Scientist: The target is a ubiquitin-like domain from a sordariomycete fungal protein.

Its sequence: MLIKVRTLTGKEIELDVEADNKIERVKEKVEEKEGIPPVQQRLIYGGKQMADDKLVQDYDLEPGATLHLVLALRGGI

The starting minibinder, 84 residues long: SSPSEERELQEVLKVFAREEIEKFRDYVERRIREVKASGGSEADLRKIADKLAEQAEDNFLGDEALFNRFKNILLENLRERLAQ

Co-folded model of the target and the binder:
């Protein structure tokens, strides 16, 4: 199933995912294309953050669905 | 962008802002207590929002309008905490 991952600035990548993939695996596929470690990724769909241990099918994604990627980089305050 | 894409972007920014505040919860709680104790102003809250937004700046890649939009959502969340 083809889905899109979009950043806040509008950069999009396409991923081929399976219904039984964990969200952690989806983040690994993002890393393969963008070089961003999964630990720094937050995927947002339907107004909430996707949990790493959930499956693609748990979010009822349709082909062409857009996931939103934000980076959760370590910050110093 | 379409109205549905704009609503979706707004929702993503709201989720991100809440997560940013939670990530830096100890800082936010301390600063809000200080602002309450001083009879604090909008300027004090804006300084907090600026500091939080700075930690997420790489997500915005120099898009000032989008970055300012995120700051405003942070500021709204901080106003709510101040009022509690």
């Amino acid at each position: 199933m083809l889905i899109k991952v979009r950043t806040l600035t509008g950069k999009e990548i396409e991923l081929d995912v399976e219904a039984d993939n964990k969200i952690e695996r989806v983040k690994e596929k993002v890393e393969e294309k963008e070089g961003i470690p999964p630990v720094q990724q937050r995927l947002i769909y339907g107004g909430k953050q996707m949990a790493d241990d959930k499956l693609v099918q748990d979010y009822d994604l349709e082909p062409g669905a857009t996931l939103h990627l934000v980076l959760a980089l370590r910050g110093g305050i | 962008s379409s109205p549905s894409e704009e609503r979706e972007l707004q929702e993503v920014l709201k989720v991100f802002a809440r997560e940013e505040i939670e990530k830096f919860r100890d800082y936010v709680e301390r600063r809000i207590r200080e602002v309450k104790a001083s009879g604090g102003s909008e300027a004090d809250l804006r300084k907090i929002a600026d500091k939080l937004a700075e930690q997420a700046e790489d997500n915005f890649l120099g898009d000032e309008a989008l970055f300012n939009r995120f700051k405003n959502i942070l500021l709204e969340n901080l106003r709510e905490r101040l009022a509690q």

Where do they meet?

Colleague: The binder's helices cover the target's hydrophobic patch around L8, I44 and V70, and follow its tail from L71 to I77. All structures and binding changes here are computed, not measured.

Scientist: Binder N59, in helix 2, rests against target L71 and hydrogen-bonds to its backbone. Does binding get worse or better with N59L?

Colleague: Far worse, the predictions say, with no reliable pose. Leucine's side chain cannot make that hydrogen bond, which may explain it.

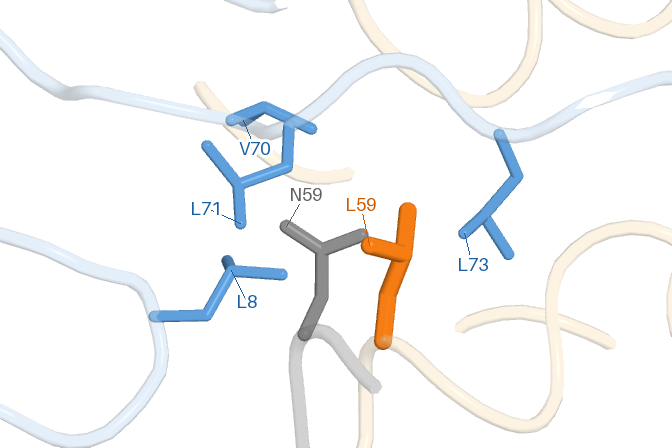
N59L, with the old side chain gray, the new one orange, and target L8, V70, L71 and L73 blue. Here and below, any dashes link polar atoms that lie close in one sampled model; a bond that most other predictions lack is treated as absent in the text.

Scientist: Does N59F, putting a ring at that L71 contact, compromise recognition?

Colleague: Yes, predicted recognition suffers badly, and the binder's placement is uncertain. Extra hydrophobic surface apparently cannot replace the amide.

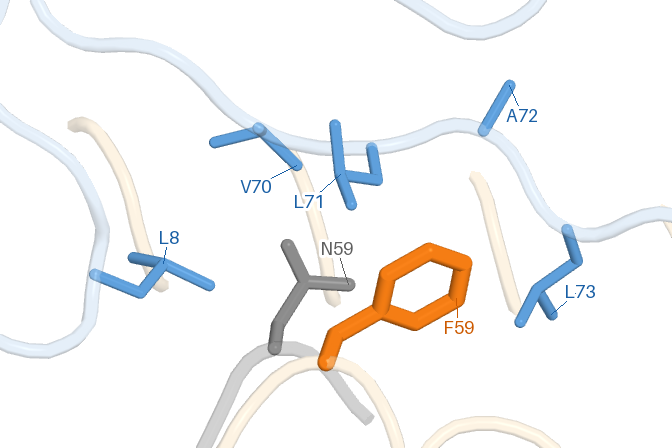
N59F beside target L8 and V70 through L73.

Scientist: Binder L61, in a loop, touches target T9. Is binding gained or reduced with L61F?

Colleague: Reduced, in the model. Phenylalanine still touches T9, while binder N59 gains target L8 and binder V12 loses target I44. The ring may nudge the interface.

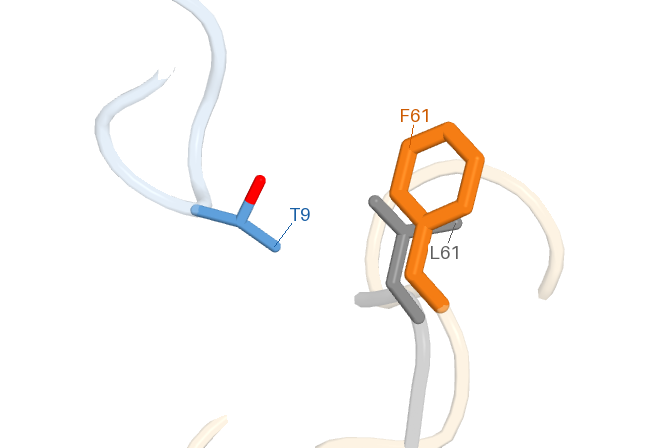
L61F beside target T9.

Scientist: Does N59M, a flexible replacement for the amide holding target L71, make a stronger partner?

Colleague: No, a much weaker one is predicted, without a dependable pose. Flexibility seems not to compensate for the missing hydrogen bond.

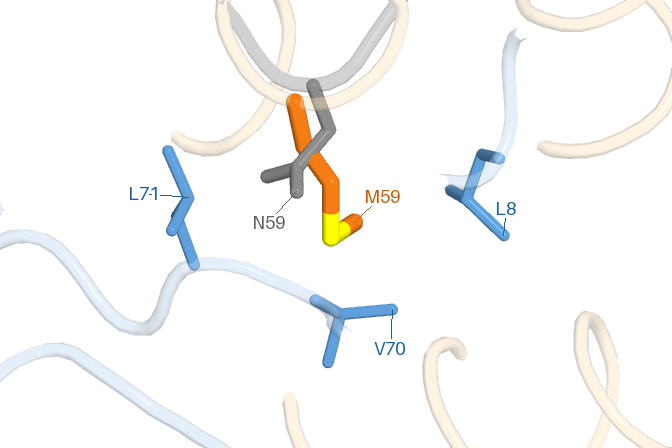
N59M overlaid on the earlier pose, with target L8, V70 and L71.

Scientist: Binder F60, in helix 2, leans on target L8. What would you expect from F60N?

Colleague: Expect far weaker binding. No trustworthy arrangement emerges, probably because a small polar group covers leucine poorly.

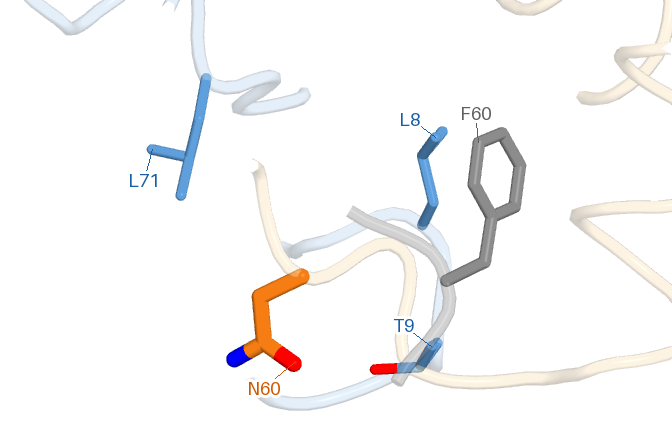
F60N overlaid on the earlier pose, with target L8, T9 and L71.

Scientist: Binder E5, in helix 1, has no consistent target contact. Is E5F worse or better?

Colleague: Far worse in predicted binding, with no convincing pose. The original contacts don't explain why.

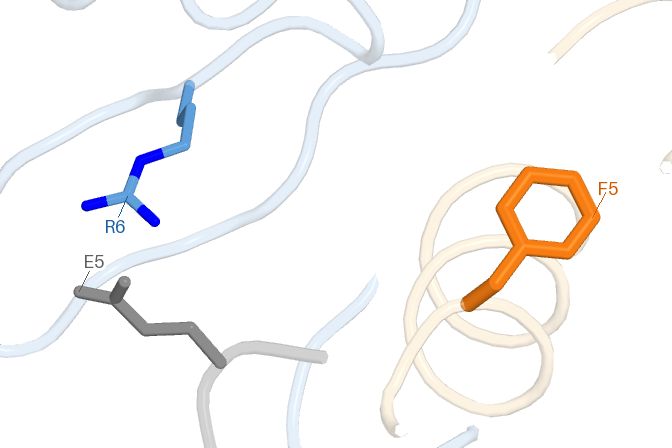
E5F overlaid on the earlier pose, with target R6.

Scientist: Binder V12, in helix 1, sits against target I44 and H68. Does V12D compromise recognition?

Colleague: Yes, severely in the model, which cannot place the binder reliably. Burying a charge against the hydrophobic patch is probably costly.

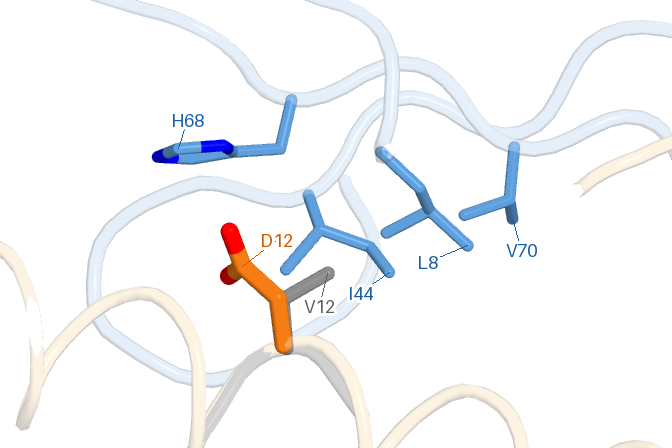
V12D overlaid on the earlier pose, with target L8, I44, H68 and V70.

Scientist: N59H keeps a polar group at the contact with target L71. Is binding gained or reduced?

Colleague: Predicted binding is greatly reduced, and the pose is unresolved. Histidine can hydrogen-bond, so asparagine's particular size and geometry probably matter.

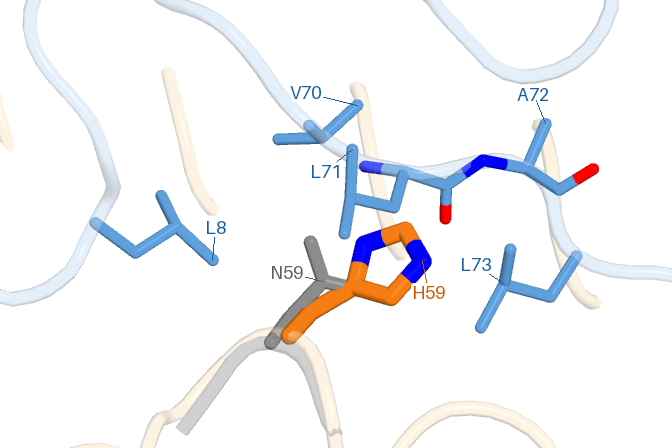
N59H overlaid on the earlier pose, with target L8 and V70 through L73.

Scientist: Back at binder E5, which lacks a steady contact, does E5Y make a stronger partner?

Colleague: No, a weaker one by prediction, so the starting design stays. Tyrosine reaches target R6, but binder V12 loses target I44. Both aromatic swaps remove a negative charge that may complement R6.

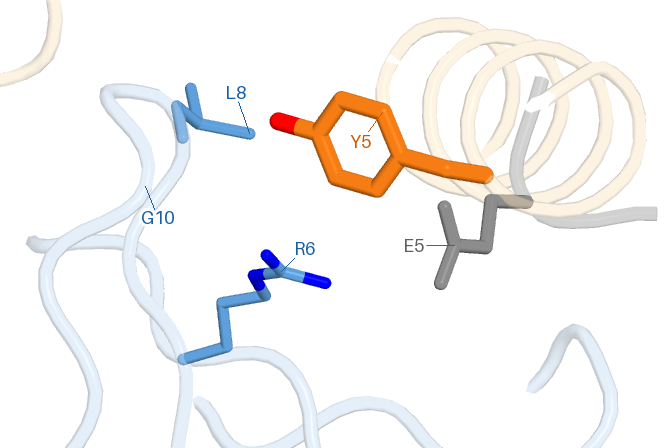
E5Y beside target R6, L8 and G10.

Scientist: Binder K23, in helix 1, hydrogen-bonds to the backbone of target L73. What would you expect from K23Y?

Colleague: Expect stronger binding, making this the best design so far. Tyrosine lies against L73, as binder F16 and E20 now do. Binder E8 gains a salt bridge to target R6, though binder V12 loses target I44. Enclosing the tail's leucine plausibly outweighs the losses.

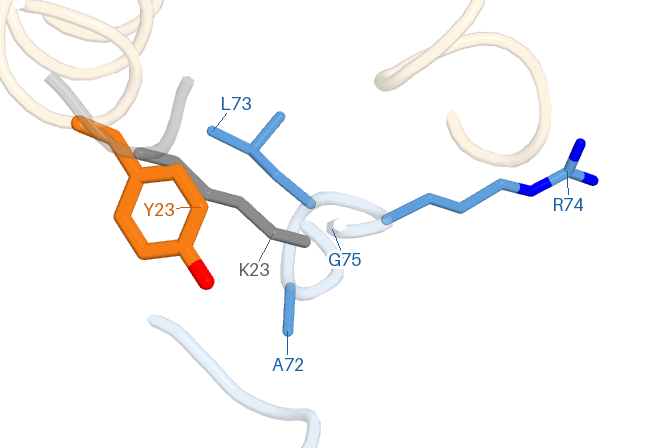
K23Y beside target A72 through G75.

Scientist: With K23Y kept, binder A56 in helix 2 just grazes target L73. Is A56L worse or better?

Colleague: Far worse, as modelled. Leucine only brushes target L71 and L73. Binder Y23 gains target R74, but binder F16 and E20 lose L73, and the bridge to R6 goes. The added bulk may disturb packing around the tail.

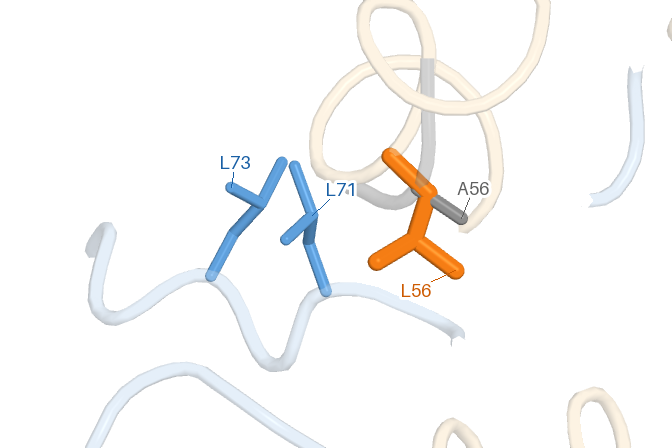
A56L beside target L71 and L73.

Scientist: Binder E8, in helix 1, pairs with target R6 and touches H68. Does E8W compromise recognition?

Colleague: Yes, computed recognition falls sharply, leaving no credible pose. Tryptophan cannot form the salt bridge and may crowd the site.

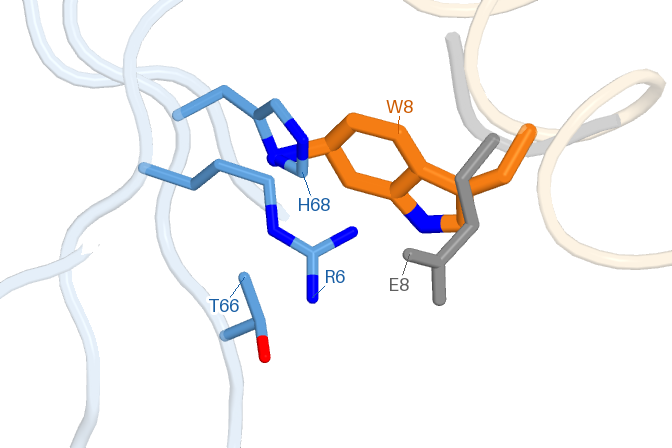
E8W beside target R6, T66 and H68.

Scientist: Binder L66, in helix 3, meets target L8 and T9. Is binding gained or reduced with L66I?

Colleague: Greatly reduced, by prediction. Isoleucine scarcely reaches L8 and the pose moves, losing salt bridges to target R6 and R42 and a backbone hydrogen bond to R74. Branching nearer the backbone probably fits poorly.

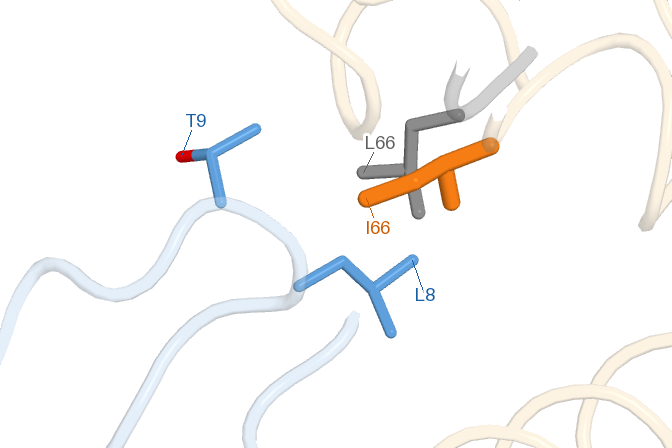
L66I beside target L8 and T9.

Scientist: Binder E19, in helix 1, forms that bridge to target R42. Does E19M make a stronger partner than the best design so far?

Colleague: Yes, a stronger one is predicted, and the swap is kept. Methionine contacts target R42, I44 and Q49, though binder E8 loses its bridge to R6. Nonpolar packing at the patch's edge seems worth more than the charge pairing.

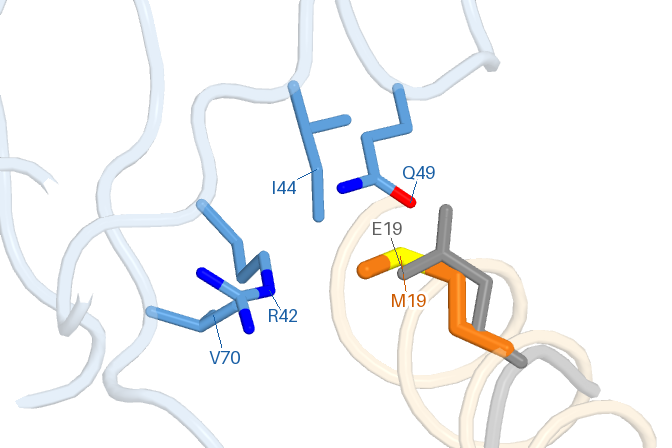
E19M beside target R42, I44, Q49 and V70.

Scientist: Next door, binder E20 touches target L73. What would you expect from adding E20T?

Colleague: Expect stronger binding, so it joins K23Y and E19M. Threonine keeps the L73 contact, while binder Q55 loses a hydrogen bond to target G75's backbone. The contacts don't explain the gain, though a small uncharged neighbor may suit leucine.

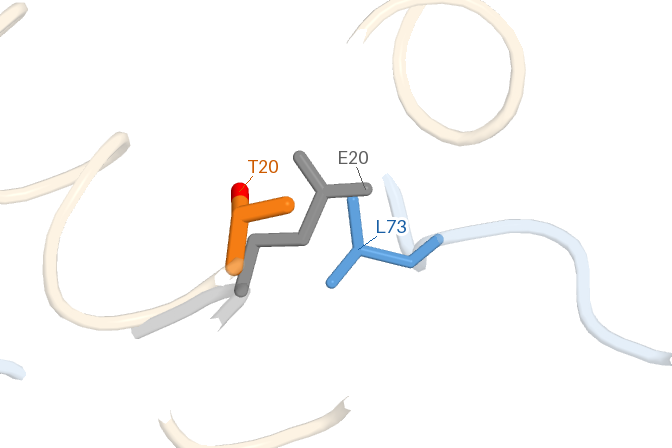
E20T beside target L73.

Scientist: Binder V12 now touches just target H68. Is V12F worse or better?

Colleague: Most likely neither, by prediction, so valine stays. The ring reaches target T7, L8, H68 and V70, but binder M19 loses target R42. The position seems to tolerate hydrophobic bulk without profiting from it.

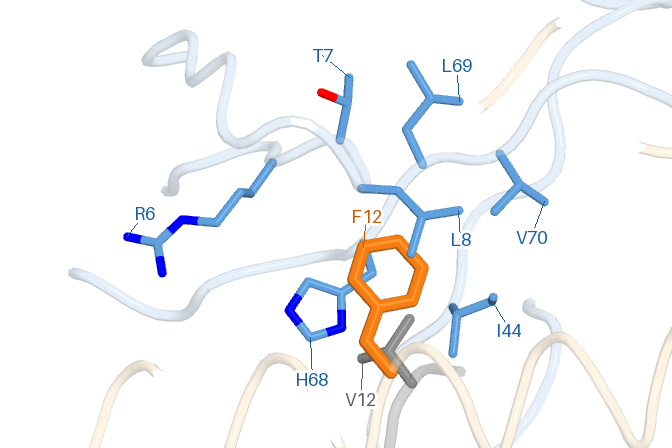
V12F amid target residues including T7, L8, H68 and V70.

Scientist: Binder Q55, in helix 2, touches target R74 and I77 and shares a backbone-to-backbone hydrogen bond with R74. Does Q55V compromise recognition?

Colleague: Yes, modelled recognition declines. Valine keeps the backbone bond but contacts target L73 instead, and binder F24 loses target G75. Glutamine's longer reach probably suits the tail better.

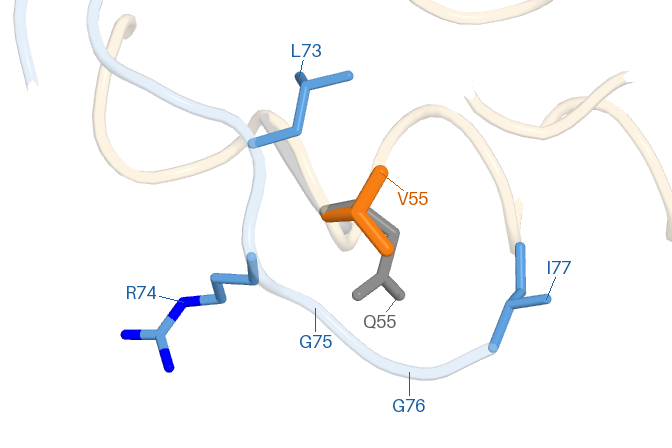
Q55V beside target L73 through I77.

Scientist: Binder V15, in helix 1, covers target I44 and G47. Is binding gained or reduced with V15I?

Colleague: Neither; predicted binding is about unchanged, so valine stays. Isoleucine keeps both contacts, binder E5 gains a salt bridge to target R6, and binder N59 reaches target L8. Valine apparently fills the space adequately.

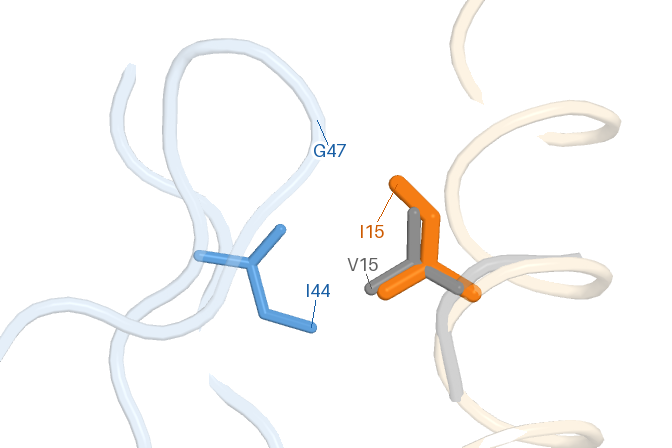
V15I beside target I44 and G47.

Scientist: Binder K51, in helix 2, lies against target I77. Does K51A make a stronger partner?

Colleague: No, a roughly equivalent one in the model, and the variant isn't kept. Alanine hardly reaches I77, while binder Q55 regains its bond to target G75. The lysine contact may be minor, or its loss offset.

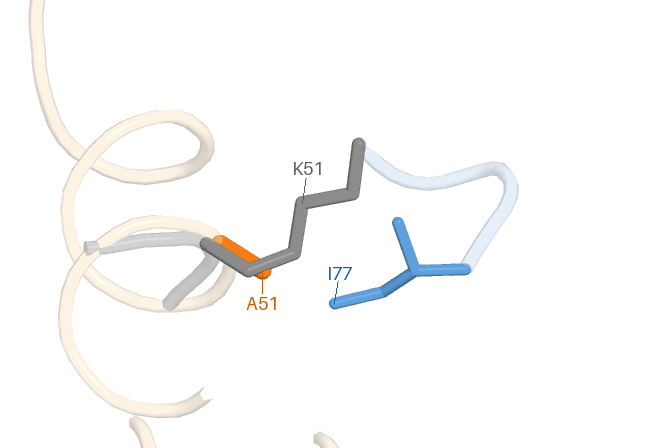
K51A beside target I77.

Scientist: Which design is best overall?

Colleague: E19M/E20T/K23Y, predicted to bind far better than the start.

Its sequence: SSPSEERELQEVLKVFARMTIEYFRDYVERRIREVKASGGSEADLRKIADKLAEQAEDNFLGDEALFNRFKNILLENLRERLAQ

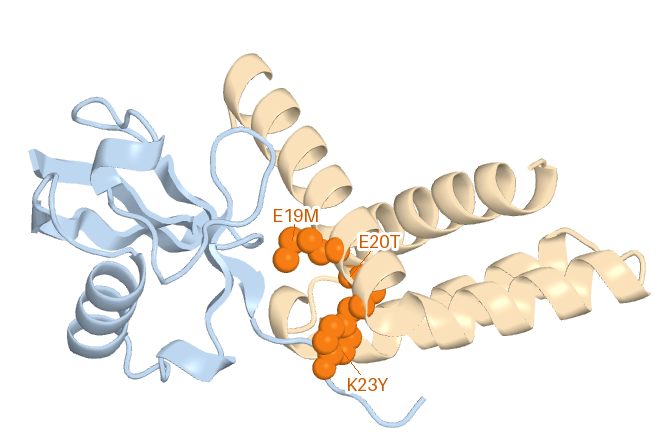
The final complex, target pale blue and binder pale orange, with E19M/E20T/K23Y as orange spheres.

Scientist: So what does this target want from a binder?

Colleague: The predictions favor hydrophobic coverage of target L8, I44 and V70, supplied by binder L13, V15, F16, M19, F60 and L66. Around target L73, they favor tyrosine at binder position 23 and threonine at 20 over the original charged residues. They also favor keeping particular polar residues: binder N59 for target L71's backbone, Q55 along the tail, and E8 by target H68.

They disfavor aspartate at binder position 12, asparagine at 60, leucine's bulk at 56, branching near the backbone at 55 or 66, and the aromatics tried at 5, 8 and 61. Larger hydrophobic side chains are tolerated at 12 and 15, as is alanine at 51, but extra contacts alone don't ensure better predicted binding.